The starting design is a 74-residue minibinder aimed at LolA, the outer membrane lipoprotein carrier protein, from Bacteroidales.

Target sequence: MKRLYIILPLLLLSLPCTTNAENRATRLLDKIVAPIESGKGISLKFLLQQSDMENVEGSIDMLSDKFVLQVPDMITWFDGTTQWTYLKSSEEVNISIPEKDELLQTNPCLLLQSYKKAFDCKFIEKKGDVCELSLIPKQHSEITEIEIFVDEKQTALTHIAVIQKDGQKTDVDIIRYETNTNFPANHFVFQKGMYPHAEIIDLR

Starting design: SSDEAAKEALALISSALRRLARILERSDDDDDDDDVEEEAEEILSELRENLPPGYLLPAGFVISRIEAFLRRRR

Computed backbone of the complex, before any changes:
């Protein structure tokens, strides 16, 4: 009877627990998301890599639910209500007011803040200061897995890999990661004066 | 070349946006116009079939907007 009493606690301590791996992953991701939730700006630069295509360098600035995403041929602004996307090659800007379900699928600020609802998260391993996390969609998706790499010491994203059903992998390398960025008041708004030749395409 | 593929992809996106704008103007005047829903579905199909994966960022906003349009009419 006393040996069984001791064995049961030892078994609980020795069992690998998937909730422990999930807790470690979510604790780390919550630290990454905290600046956005607290209303502090995040600014990052990235390199997007796909096997058969040239690399695409871009940037994103985020504050609460507001963002500016920039790649060579496109700029998207979202001010919390109105979204503008400028296409450089055709010199056009489209204007929309995304619905709530659109925002939950397309807004990087909201996606980062709501990842627990969309994904099961697991800590995979740590090599040096870099932790690898795995995010598996809870529902059927064209994405089968997202791999996230975080420098634990700096609390900074370093790399993201998106894996699709067909095995295609998109790698996002984080070149620069800055927190507590101050933005001008009109940073997240399209300014026609900066794009005087832009043709307006109203999708509202 | 990747430059030519980029130009073609962005032209397809620009065409999709302009078609969607016409659909939205027409649907304001006639909510029962079945042709606008068929054209919206064609735009989605063309984007999904013809765009390389690397252009999903520009196309993603257009695709999401068309999907929202179709959801409201269904």
């Amino acid at each position: 009877m006393k040996r069984l009493y001791i064995i049961l606690p030892l078994l609980l301590l020795s069992l690998p627990c998937t909730t422990n791996a999930e807790n470690r992953a979510t604790r780390l991701l919550d630290k990454i998301v905290a600046p956005i939730e607290s209303g502090k700006g995040i600014s990052l630069k990235f390199l997007l890599q796909q096997s058969d295509m040239e690399n695409v360098e871009g940037s994103i600035d985020m504050l609460s639910d507001k963002f500016v995403l920039q790649v060579p041929d496109m700029i998207t602004w979202f001010d919390g209500t109105t979204q503008w996307t400028y296409l450089k090659s055709s010199e056009e800007v489209n204007i929309s007011i995304p619905e709530k379900d659109e925002l939950l699928q397309t807004n990087p600020c909201l996606l980062l803040q709501s990842y627990k609802k969309a994904f099961d998260c697991k800590f995979i391993e740590k090599k040096g200061d870099v932790c690898e996390l795995s995010l598996i969609p809870k529902q059927h998706s064209e994405i089968t897995e997202i791999e996230i790499f975080v420098d634990e010491k700096q609390t900074a994203l370093t790399h993201i890999a998106v894996i699709q059903k067909d095995g295609q992998k998109t790698d996002v390398d984080i070149i620069r990661y800055e927190t507590n960025t101050n933005f001008p008041a009109n940073h997240f708004v399209f300014q026609k004066g900066m794009y005087p030749h832009a043709e307006i395409i109203d999708l509202r | 070349s990747s430059d030519e593929a980029a130009k073609e992809a962005l032209a397809l996106i620009s065409s999709a946006l302009r078609r969607l704008a016409r659909i939205l103007e027409r649907s304001d005047d006639d909510d029962d116009d079945d042709d606008v829903e068929e054209e919206a579905e064609e735009i989605l199909s063309e984007l999904r079939e013809n765009l390389p994966p690397g252009y999903l960022l520009p196309a993603g906003f257009v695709i999401s907007r068309i999907e929202a349009f179709l959801r409201r009419r269904r």

The binder engages through its first and third helices and a loop. On the first helix, S14 hydrogen-bonds to the target's E92, R18 forms salt bridges with E92 and E199, and L20 and L24 rest against L203. On the third, F61 nestles among the target's F67, L69, T76, Q83 and T106, while R71 and R72 pair with its D101 and E99. The binder's loop meets target residues including Q50 and M53.

All structures and binding outcomes here are computer predictions, with designs judged by a model's score for the interface.

## Step 1: G60V

With G60V, the design is predicted to bind better and becomes the incumbent. Both glycine and valine only graze the target's T106 from the third helix, but the binder's R65 gains a salt bridge with the target's E102. Valine may help by stiffening the helix or by shifting how it sits.

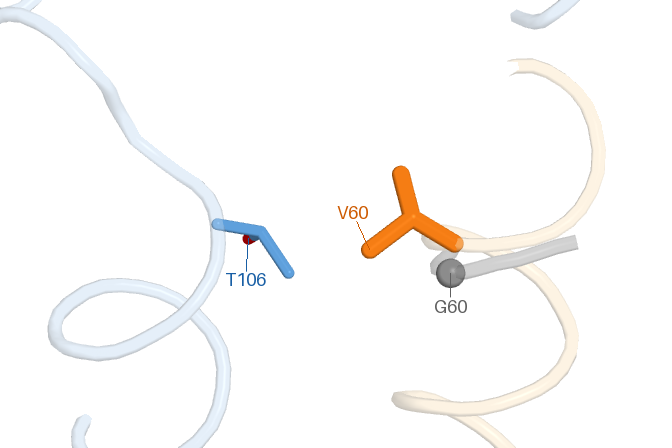
G60V beside the target's T106, with the old side chain gray, the new one orange and target residues blue. The close-ups each come from a single predicted structure, whose polar contacts are dashed; the text goes by what most predictions agree on, which may be fewer bonds.

## Step 2: I13T+A21W

I13T+A21W leaves predicted affinity about the same, and the incumbent stays. On the first helix, position 13 trades a faint contact with the target's L87 for one with M74. Tryptophan, much larger than alanine, spreads across the target's T85, L87, E92, N94, I201 and L203. The binder also adopts a different pose, so this added contact is part of another arrangement, with no net benefit.

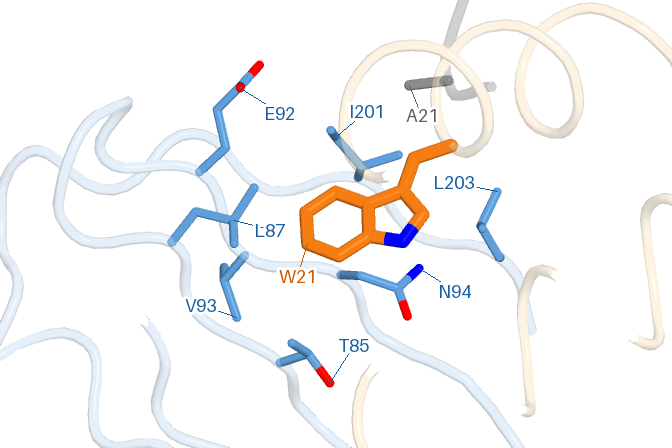
A21W among target residues including L87, N94, I201 and L203, with the old binder laid onto the new pose.

## Step 3: R18M+L24F

R18M+L24F is predicted to bind far worse and is dropped. Methionine gives up arginine's salt bridges with the target's E92 and E199 and only brushes I201. Phenylalanine lies against the target's L203, as leucine did. The visible loss is at position 18, but the two swaps cannot be separated, and the bulkier ring may also carry a cost.

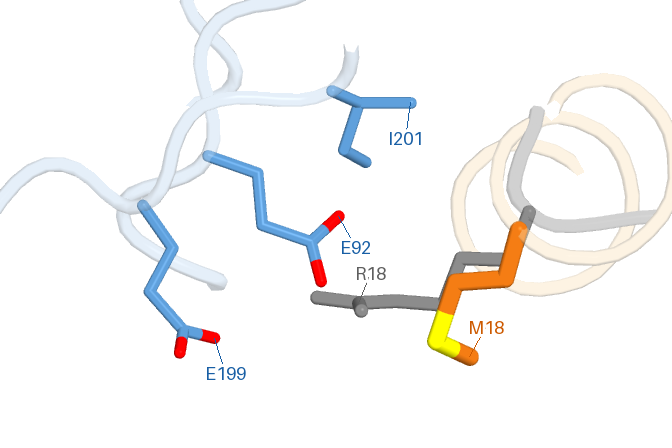
R18M near the target's E92, E199 and I201.

## Step 4: S14T+A21H+R71E

Predicted affinity decreases sharply with S14T+A21H+R71E, and the incumbent stands. Beforehand, the binder's S14 hydrogen-bonds to the target's E92, A21 sits lightly by I201, D202 and L203, and R71 pairs with D101. The variant cannot be placed reliably on the target, so there are no trustworthy new contacts to explain the decline.

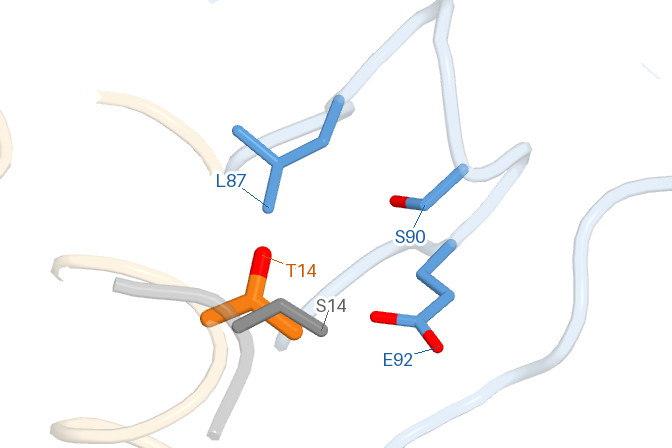
S14T with the target's L87, S90 and E92.

## Step 5: L17A+E25R+R65K

L17A+E25R+R65K is superior by the score, and all three swaps are carried forward. Alanine withdraws from close contact with the target's N94, while the binder's I13 settles against L87. Position 25 has no lasting contact with either side chain. Lysine at 65 keeps the salt bridge to the target's E102, rests on S96, and hydrogen-bonds to the backbone of I97, where arginine reached that of L203.

The binder's S2 and G54 lose hydrogen bonds to the target's E54 and Q50. A smaller residue at 17 and a redirected charge at 65 may seat the helices better, though no swap can be credited alone.

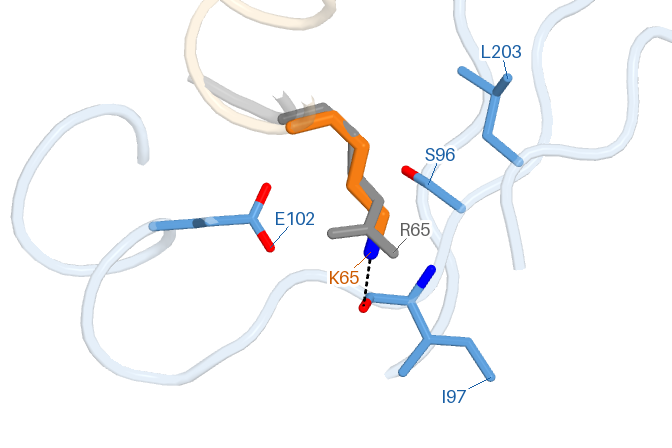
R65K with the target's S96, I97, E102 and L203.

## Step 6: R18M+L57Y

R18M+L57Y is inferior by the score and is set aside. Methionine keeps contact with the target's I201 but forms neither of arginine's salt bridges. On the third helix, tyrosine takes over leucine's contact with the target's L69, and the binder's F61 loses its own. The larger ring may be crowding F61. New contacts from the binder's A17 to I201 and S64 to E102 do not make up the difference.

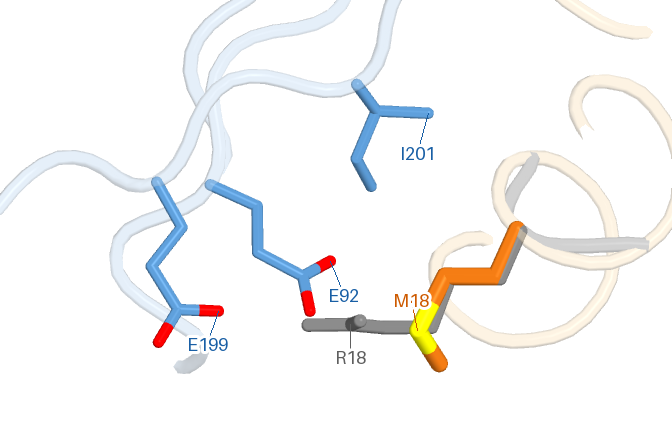
R18M beside the target's E92, E199 and I201.

## Step 7: R18E+P53A

R18E+P53A is predicted to bind about as well as the incumbent, which remains. Glutamate removes both salt bridges at 18 and puts a negative charge near the target's E92. In the loop, alanine skims the target's Q50 and Q168 as proline did, and the binder's R72 gains packing against E99.

The contacts do not explain why this charge reversal is tolerated. It suggests that the salt bridges are dispensable, so their loss alone is a doubtful explanation for the two R18M results.

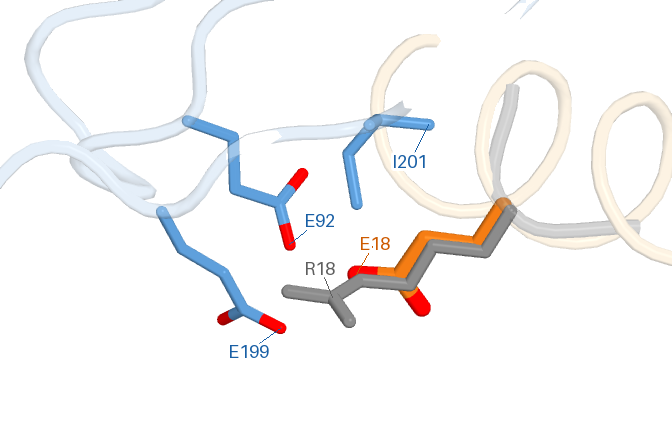
R18E with the target's E92, E199 and I201.

## Step 8: P53R+Y55E+S64G

With P53R+Y55E+S64G, predicted affinity decreases, so the incumbent is kept. In the loop, arginine gains a salt bridge with the target's D166, but glutamate gives up tyrosine's packing against M53. Glycine loses serine's slight contact with the target's T106 and may loosen the third helix.

The binder's P58 now meets the target's L87, while I13 leaves it and F61 leaves F67. The lost nonpolar contacts plausibly outweigh the new charge pair.

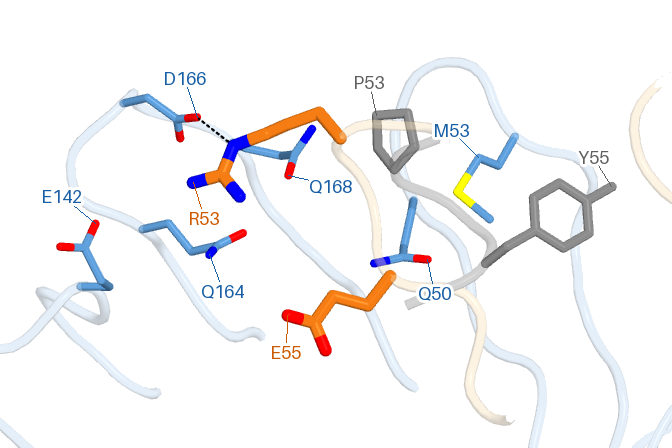
P53R+Y55E near target residues including Q50, M53, D166 and Q168.

## Step 9: F61V

F61V is predicted to bind worse and is not retained. Phenylalanine fills a site formed by the target's F67, L69, M74, T76, Q83 and T106. Valine makes only glancing contact with Q83, T85, S96 and L203. This lone swap points to the ring as an anchor, probably because it reaches nonpolar surface that a short side chain cannot.

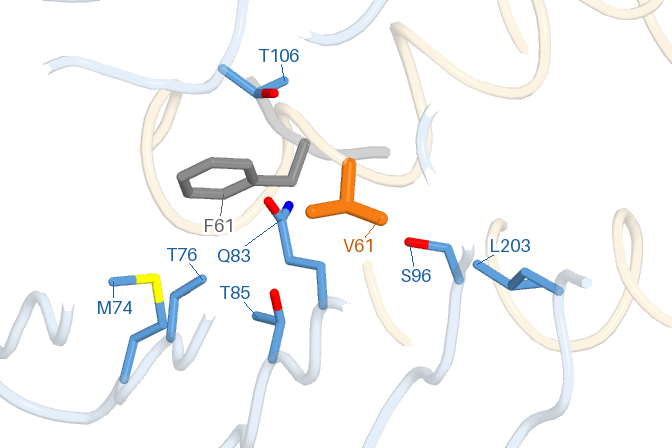
F61V among target residues including M74, T76, Q83 and T106.

## Step 10: L10D+F61L

The L10D+F61L design is inferior by the score, and the incumbent holds. The pose shifts, and position 10 on the first helix leaves the target's D73 for L87, S89 and S90, hydrogen-bonding to both serines. Leucine at 61 lies against the target's Q83, N94 and S96, away from the ring's nonpolar partners.

The binder's V60 moves onto the target's T106, but K65 loses its bonds to I97 and E102. The new hydrogen bonds apparently cannot repay what the third helix gives up.

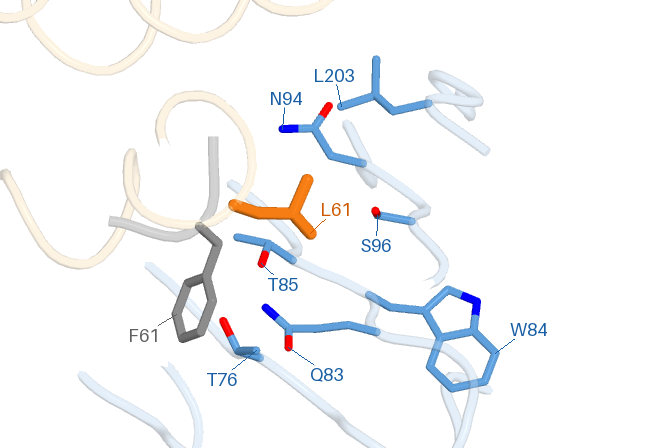
F61L with target residues including T76, Q83, N94 and S96.

## Step 11: L20F+S64T

L20F+S64T is level with the incumbent by the score and is not adopted. Phenylalanine makes less contact with the target's L203 than leucine did. Threonine turns serine's slight contacts into firm packing against the target's E102, Q105 and T106, and the binder's R72 gains a salt bridge with E102. A loss on one helix may offset a gain on the other, or both may matter little.

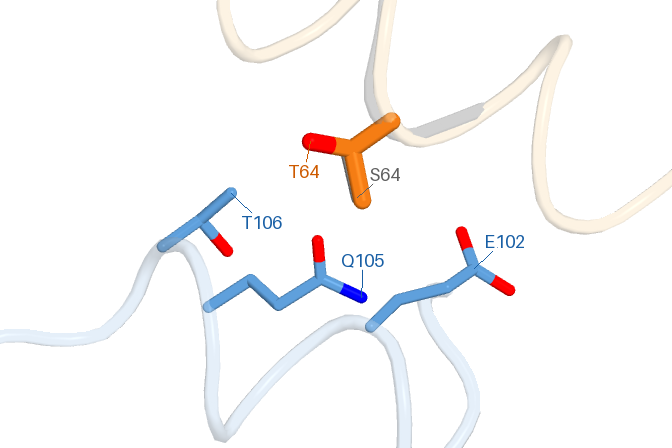
S64T beside the target's E102, Q105 and T106.

## Step 12: A17E+A21G

Predicted affinity decreases with A17E+A21G, and both alanines stay. Glutamate packs against and hydrogen-bonds to the target's N94, but brings its charge close to E92. Glycine loses a faint contact with the target's I201, and the binder's K65 loses its hydrogen bond to I97. Charge repulsion at 17 and a more flexible helix at 21 are both plausible causes.

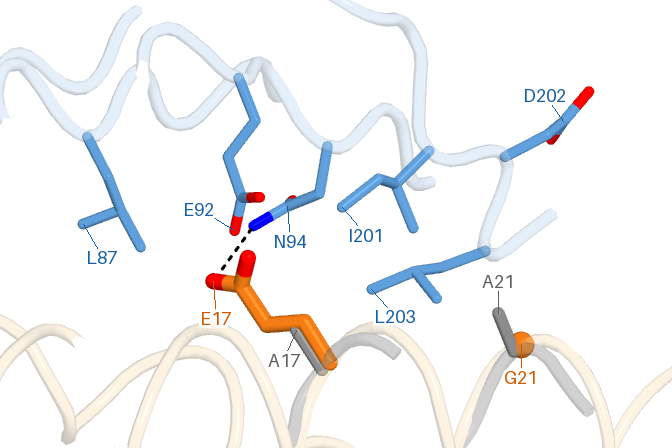
A17E+A21G near target residues including E92, N94, I201 and L203.

## Step 13: F61I

F61I is predicted to bind far worse and is discarded. Isoleucine keeps contact with the target's T76 and Q83 but loses F67, L69, M74 and T106, and the binder's I13 slips off L87. As with valine and leucine, a smaller aliphatic side chain seems unable to replace the flat ring. The contacts do not show why isoleucine costs more than valine.

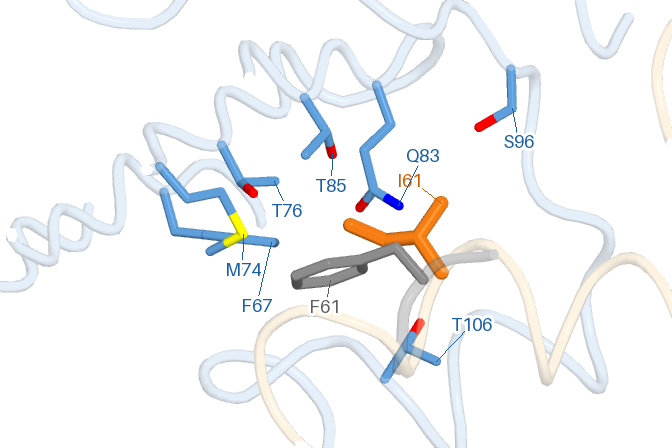
F61I among target residues including F67, M74, T76, Q83 and T106.

## Step 14: R71E

R71E leaves predicted affinity essentially unchanged, and the incumbent keeps its arginine. The salt bridge with the target's D101 disappears, and glutamate finds no regular partner. This pair near the binder's C-terminus seems to contribute little. That casts suspicion on S14T or A21H in step 4, although that step used an earlier incumbent.

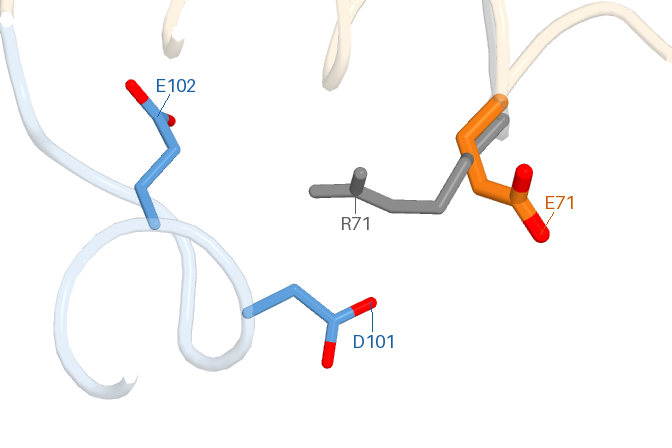
R71E near the target's D101 and E102.

## Step 15: L10S+L24I

L10S+L24I is predicted to bind better and becomes the incumbent. Serine keeps leucine's contact with the target's D73, adds a hydrogen bond to it, and also meets M74. Isoleucine rests on the target's L203 as leucine did.

The binder's S2 and A6 gain contacts with the target's E54 and P72, while F61 loses M74. A small hydroxyl side chain may suit D73 better than either leucine or a like-charged aspartate, though the share owed to L24I is unknown.

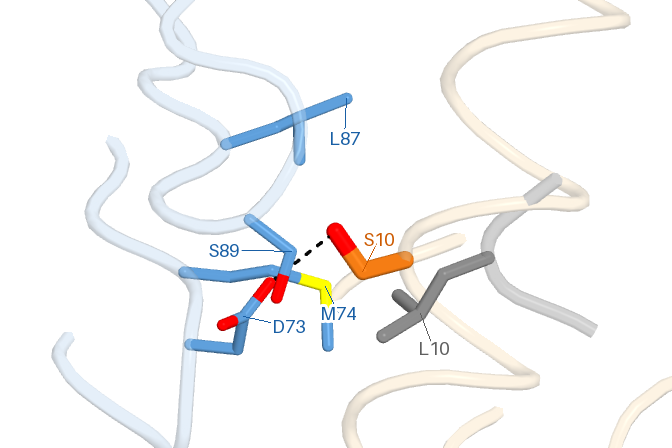
L10S with the target's D73, M74, L87 and S89.

## The final design and the target's preferences

The best design carries L10S+L17A+L24I+E25R+G60V+R65K. It is predicted to bind far better than the start, and its interface is modelled with confidence.

Final design: SSDEAAKEASALISSAARRLARIIRRSDDDDDDDDVEEEAEEILSELRENLPPGYLLPAVFVISKIEAFLRRRR

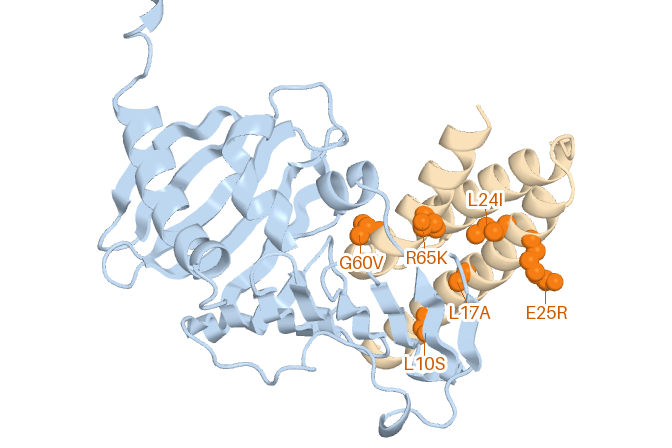
The whole final complex, with the target pale blue, the binder pale orange and side chains that differ from the start as orange spheres.

The predictions most clearly favor phenylalanine at binder position 61, set among the target's F67, L69, T76, Q83 and T106. They also favor valine over glycine at 60, next to T106. The binder's Y55, L57 and P58 extend this nonpolar patch over the target's V56, L69, V71 and M74.

With less certainty, since these swaps come in groups, the predictions favor serine at 10 to hydrogen-bond with the target's D73, alanine at 17 beside N94, and lysine at 65 to reach E102 and the backbone of I97. The best design also keeps aliphatic side chains at 20 and 24 against the target's L203, and serine at 14 bonded to E92. The salt bridges from the binder's R18 and R71 appear less important than they look.

The main thing to avoid is a smaller aliphatic residue at 61. Designs with methionine at 18, an acid at 10, 17 or 55, or glycine at 21 or 64 also fare worse, though always alongside other swaps. Overall, the predictions favor keeping the aromatic anchor seated over adding polar contacts at its expense.